Engineer: The target is a bacterial antibiotic biosynthesis monooxygenase: MGATDPVVVLAHWHTTDDALDTVLAQIAALRPQSLAEPGCLDYQAFQSVLDPTHLVLVEHYRDAAALDEHLASPHYQELVMGRVRPLLTDRQVELLAPAPTS

The starting nanobody, numbered sequentially, is: EVQLVESGGGLVQPGGSLRLSCAASGFNFKYYDLSWVRQAPGKGLEWIGRIDYKGITTYNPSLKSLVTISRDNSKNTLYLQMNSLRAEDTATYYCARESEYDPFALDIWGQGTTVTVSS

The two are predicted to dock like this:
């Protein structure tokens, strides 16, 4: 993945019934602040149909530097690292790139 | 600037003890998981263990009886206590921050501190 290529983040957040409403509230706060970043092109969140405590975030960044700016932002640090992470039972993140050109 | 700086290395006799420190700056230390890694002269990297943001430790089974990892979030400092040191423990010791995206990757490294175990 090149430094100037678009970056797609697929984040899987697993939480509990008791914490779900709190995690959803943090996502609602995160989205407008993330979209205000110059390099954040899209920020979406979904719940699994079969397990509502399994959330998936799909995030689009202009390039790797834009993702780095997101990770350093006050809203990521305070809301994701400070508030959401302690409420998760598990977390996986995948970095995706556009399919190779043909 | 995101930094990790190790200190406390030096010369120690076999059977001795040593406590290494790793001072963190430029990031919210309390939110991150951290690891200690060492490299003996002419050898590859050997993972020693880790401590997560809650303070839960995991150790390389071959080293578990010799080391203790701790953290002090009020001082932004990670520690490695080593006991009953042997000549084979001579190495450069590094602290490192675990990646947000890959639980097996270390994204920020210190420059290392050297421990020499010799009579």

Analyst: Every structure and binding outcome here is computed, not measured.

Engineer: Binder Y53, in CDR2, rests against target R85. What does Y to F at position 53 do?

Analyst: The variant ranks higher and becomes the baseline. F53 keeps target R85 and adds P86. Without its hydroxyl, the ring probably suits the nonpolar proline and arginine stem better.

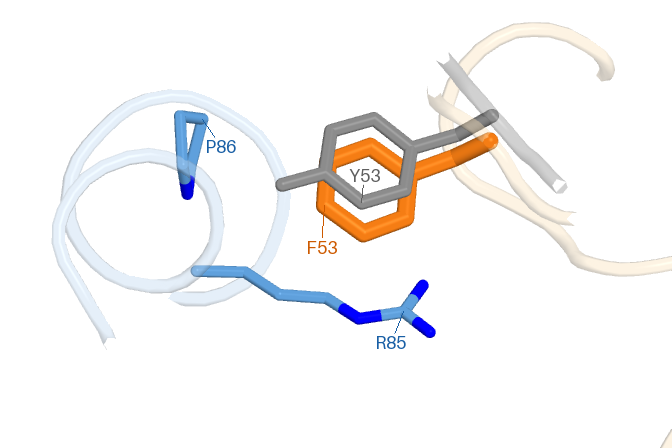
Y to F at position 53, with the old side chain gray, the new one orange, and target R85 and P86 blue. Dashes in these pictures mark polar contacts in a single prediction; a bond that most other predictions lack is treated as absent in the text.

Engineer: In CDR1, Y32 hydrogen-bonds to target Q77 and leans on M81. What about Y to S at position 32?

Analyst: It scores far below the baseline. The model cannot place this binder reliably, but serine is probably too short for either job.

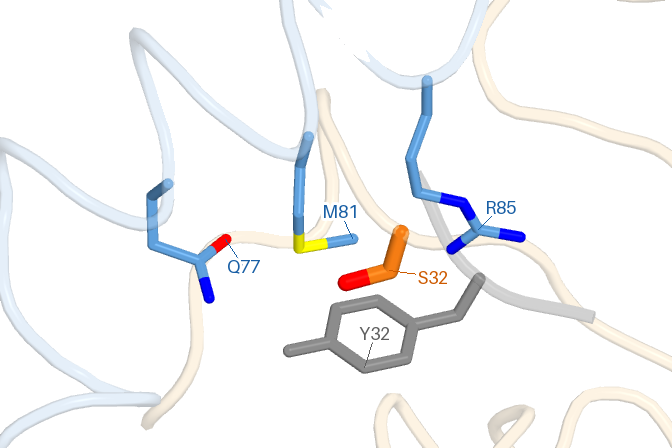
Y to S at position 32, with target Q77, M81 and R85.

Engineer: And F to G at position 104, a CDR3 residue with no lasting target contact?

Analyst: It ranks about level, so the baseline stays. Glycine makes no stable contact either, suggesting this ring matters little to the interface.

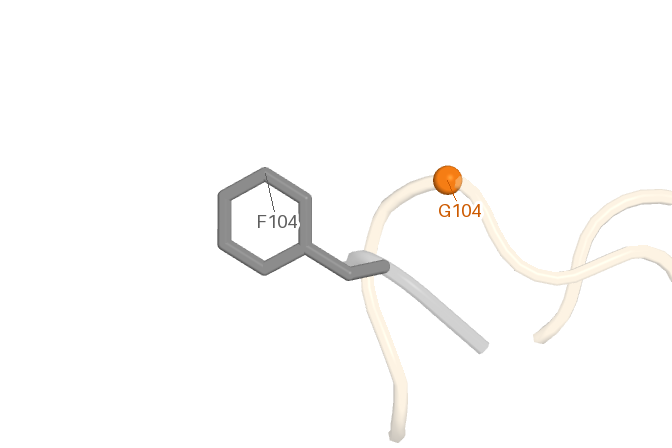
F to G at position 104, with no target residue near enough to draw.

Engineer: N28, in CDR1, hydrogen-bonds to target Q77. How does N to P at position 28 fare?

Analyst: By the model, it is far less likely to bind. No dependable pose emerges; proline's constrained backbone may distort the loop.

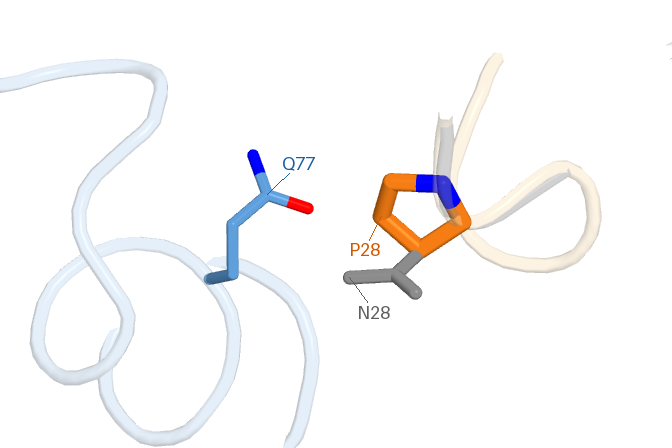
N to P at position 28, overlaid on the earlier pose, with target Q77.

Engineer: Take K to S at position 30 with Y to L at position 101. K30, in CDR1, has no regular partner, while Y101, in CDR3, covers target L67, L71, V93 and L95.

Analyst: The pair scores above the baseline, and both swaps carry forward. S30 also lacks a partner, and L101 meets target L71 and L95. Leucine may fit this hydrophobic patch more comfortably, but this variant cannot separate the swaps.

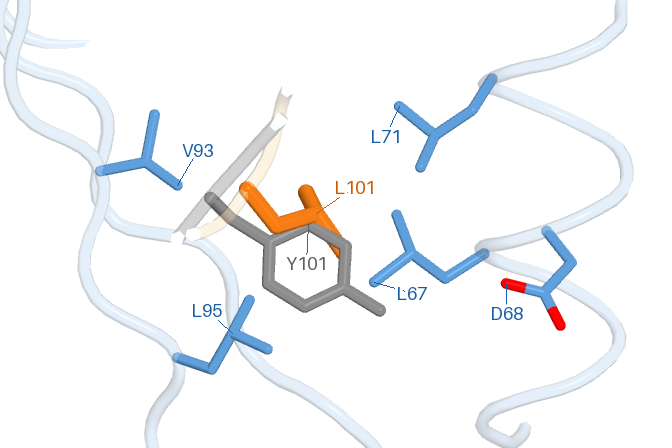
Y to L at position 101, with target L67, D68, L71, V93 and L95.

Engineer: S99, in CDR3, has no consistent target contact. What comes of S to Y at position 99?

Analyst: This variant is more likely to bind, by the model, and becomes the baseline. Y99 reaches target L71, as binder E100 now does too. Burying more of that leucine plausibly helps.

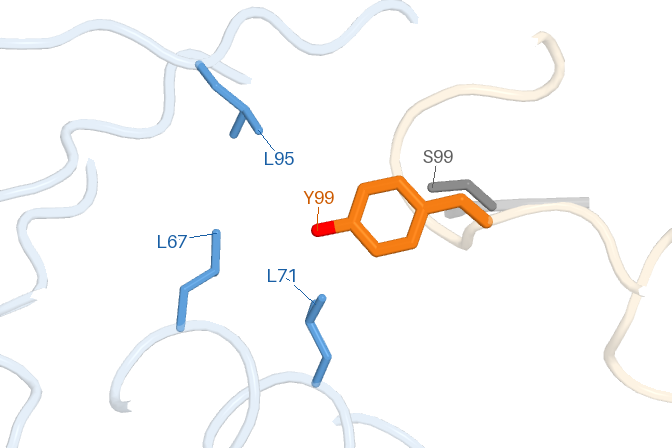
S to Y at position 99, with target L67, L71 and L95.

Engineer: Binder L101 now touches target L67, L71 and V93. What about L to Y at position 101?

Analyst: It ranks lower, so leucine stays. Tyrosine keeps those partners and adds target V9 and L95, so lost contacts cannot explain it. Its bulk or hydroxyl may suit the patch poorly.

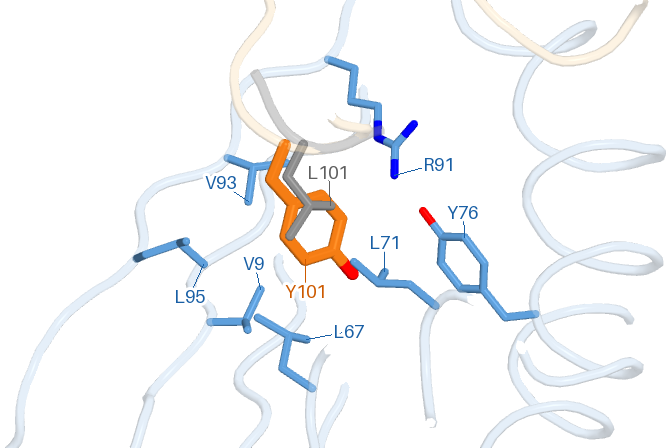
L to Y at position 101, with target V9, L67, L71, V93 and L95.

Engineer: And N to I at position 28, replacing the amide that bonds to target Q77?

Analyst: That scores about even with the baseline, which keeps asparagine. Isoleucine only grazes target Q77, so this hydrogen bond appears dispensable.

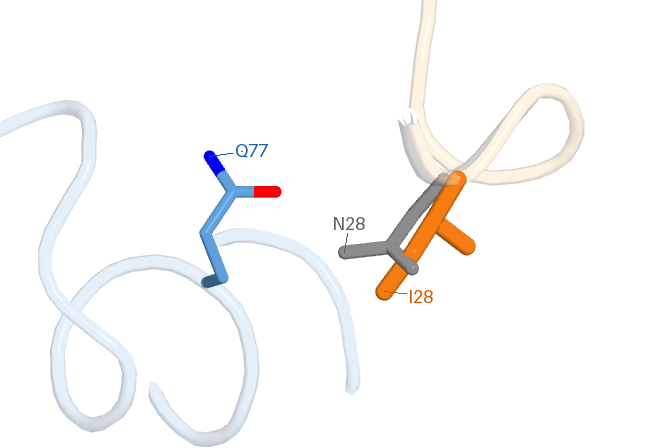
N to I at position 28, with target Q77.

Engineer: Suppose L to Y at position 101 comes with F to G at position 104. The leucine meets target L67, L71 and V93; the phenylalanine has no stable partner.

Analyst: The combination scores below the baseline. Y101 adds target V9, Y76 and L95, while G104 stays unengaged. Given the single swaps, tyrosine is the likelier cause.

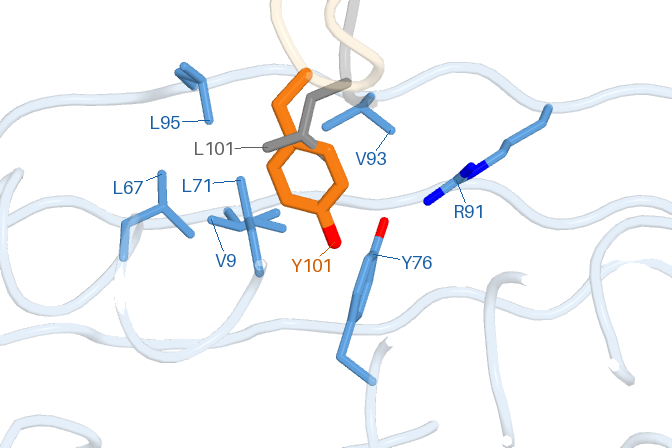
L to Y at position 101, with target V9, L67, L71, Y76, V93 and L95.

Engineer: What about N to G at position 28, again starting from the bond to target Q77?

Analyst: It ranks far lower. Glycine hardly reaches target Q77, binder Y32 loses its own bond to it, and binder R50 comes near the similarly positive target R85. Since isoleucine is tolerated and proline is not, loop shape may be what matters, with glycine allowing too much freedom.

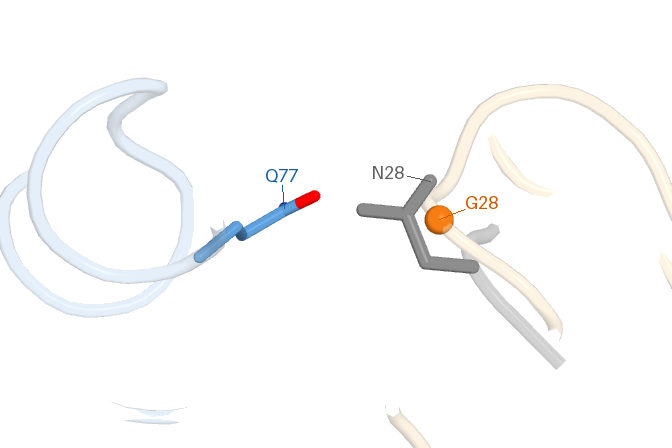
N to G at position 28, with target Q77.

Engineer: Binder Y32 bonds to target Q77 and lies against M81. How does Y to A at position 32 do?

Analyst: The model finds it much less likely to bind. Alanine holds neither contact, and binder N28 loses its bond to target Q77. Binder E100 leaves target L71 for a hydrogen bond to Y76 and salt bridges with R85 and R91, which evidently do not compensate. The tyrosine probably anchors CDR1.

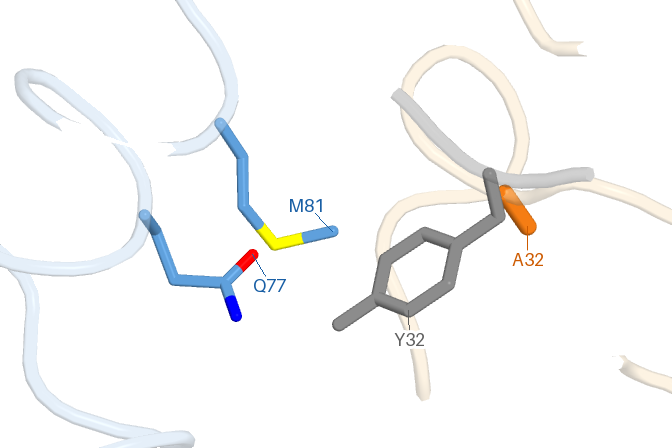
Y to A at position 32, with target Q77 and M81.

Engineer: D33, in CDR1, forms a salt bridge with target R85. What follows from D to G at position 33?

Analyst: The variant scores below the baseline. Glycine has no lasting contact, and binder E100 again trades target L71 for Y76, R85 and R91. Losing the aspartate's charge pairing is the likely cost.

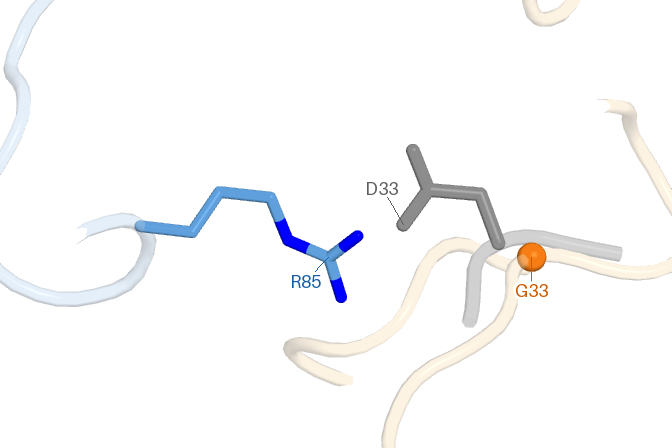
D to G at position 33, with target R85.

Engineer: And P to W at position 103, where the CDR3 proline has no regular target partner?

Analyst: That ranks lower. Tryptophan gains contact with target R91, which does not explain the drop. Perhaps proline helps shape the loop.

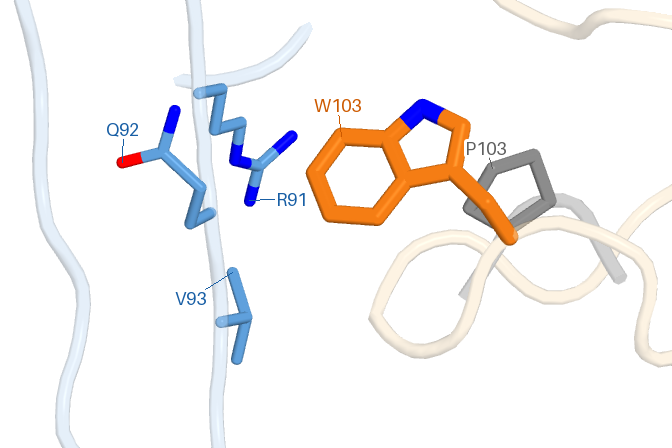
P to W at position 103, with target R91, Q92 and V93.

Engineer: Consider F to L at position 53 with Y to N at position 99. The phenylalanine touches target R85 and P86, and the tyrosine touches target L71.

Analyst: Together they score far below the baseline. L53 retains both partners, but N99 loses target L71. Binder K54 newly meets target P86 and hydrogen-bonds to the backbone of P86 and L88. Losing Y99 plausibly hurts, though neither swap is isolated.

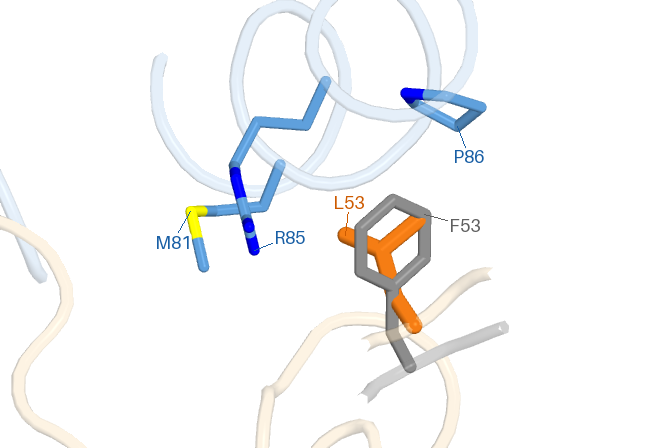
F to L at position 53, with target M81, R85 and P86.

Engineer: What about L to F at position 101, where leucine sits against target L67, L71 and V93?

Analyst: It is less likely to bind, by the model. Phenylalanine keeps those contacts and adds target L95. Both aromatics trail leucine, which points to ring size or shape more than the hydroxyl.

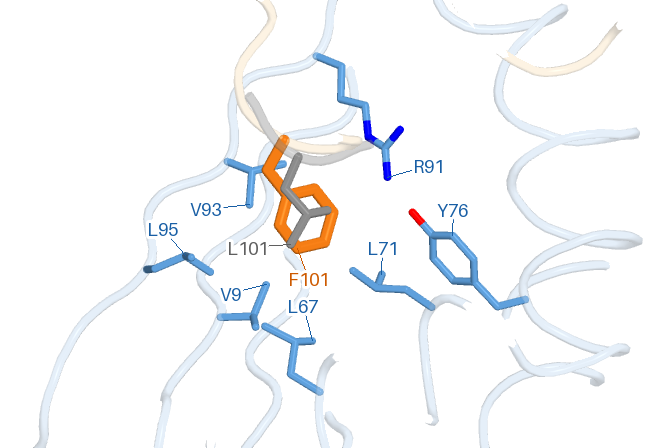
L to F at position 101, with target L67, L71, V93 and L95.

Engineer: And K to V at position 54 with L to S at position 101? K54, in CDR2, just brushes target P86 and L88, while L101 contacts target L67, L71 and V93.

Analyst: This variant ranks far lower, and the model settles on no trustworthy pose. Small, polar serine probably serves the hydrophobic patch badly, but valine may share the blame.

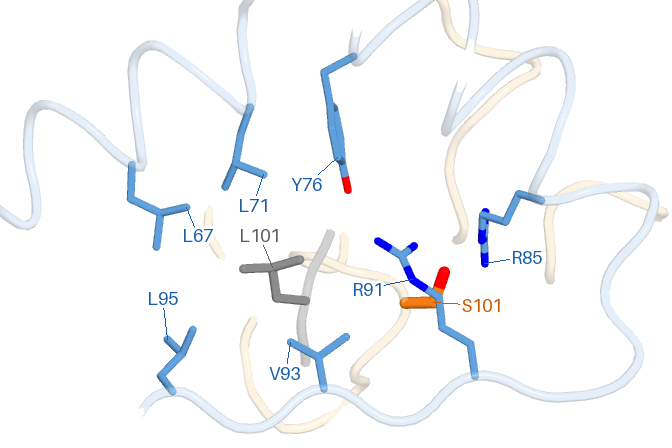
L to S at position 101, overlaid on the earlier pose, with target L67, L71, V93 and L95.

Engineer: Which design comes out best overall?

Analyst: The one carrying Y to F at position 53, K to S at position 30, Y to L at position 101 and S to Y at position 99. It ranks far higher than the start, with a confidently predicted interface: EVQLVESGGGLVQPGGSLRLSCAASGFNFSYYDLSWVRQAPGKGLEWIGRIDFKGITTYNPSLKSLVTISRDNSKNTLYLQMNSLRAEDTATYYCAREYELDPFALDIWGQGTTVTVSS

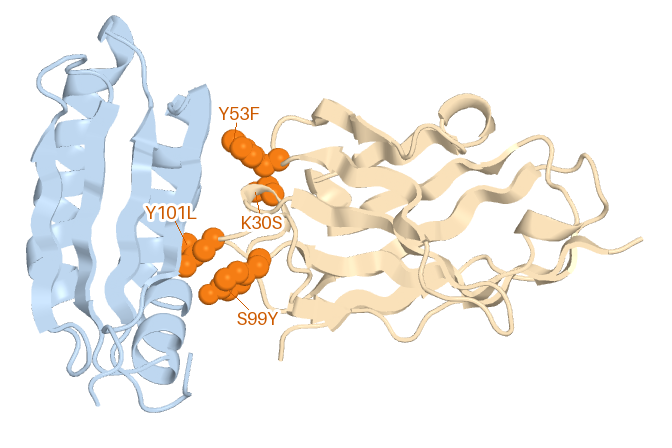
The whole final complex, with the target pale blue, the binder pale orange, and side chains that differ from the start as orange spheres.

Engineer: So what does this target want from a binder?

Analyst: The predictions favor aromatic rings and a complementary charge along the target's helical Q77 to P86 stretch. Binder Y32 bonds to target Q77 and covers M81, acidic D33 pairs with target R85, and nonpolar F53 lies against target R85 and P86. Binder Y31, never varied, touches target Q77, M81 and G82 and makes a backbone hydrogen bond with R85.

In CDR3, they favor tyrosine at 99 against target L71, and a medium-sized aliphatic leucine at 101 against target L67, L71 and V93. Binder E100, also never varied, meets target L71, Y76 and M81, with a backbone hydrogen bond to R91.

On the binder, they disfavor small residues at 32, glycine at 33, proline or glycine at 28, tryptophan at 103, and tyrosine or phenylalanine at 101, even though those larger rings touch more of the target.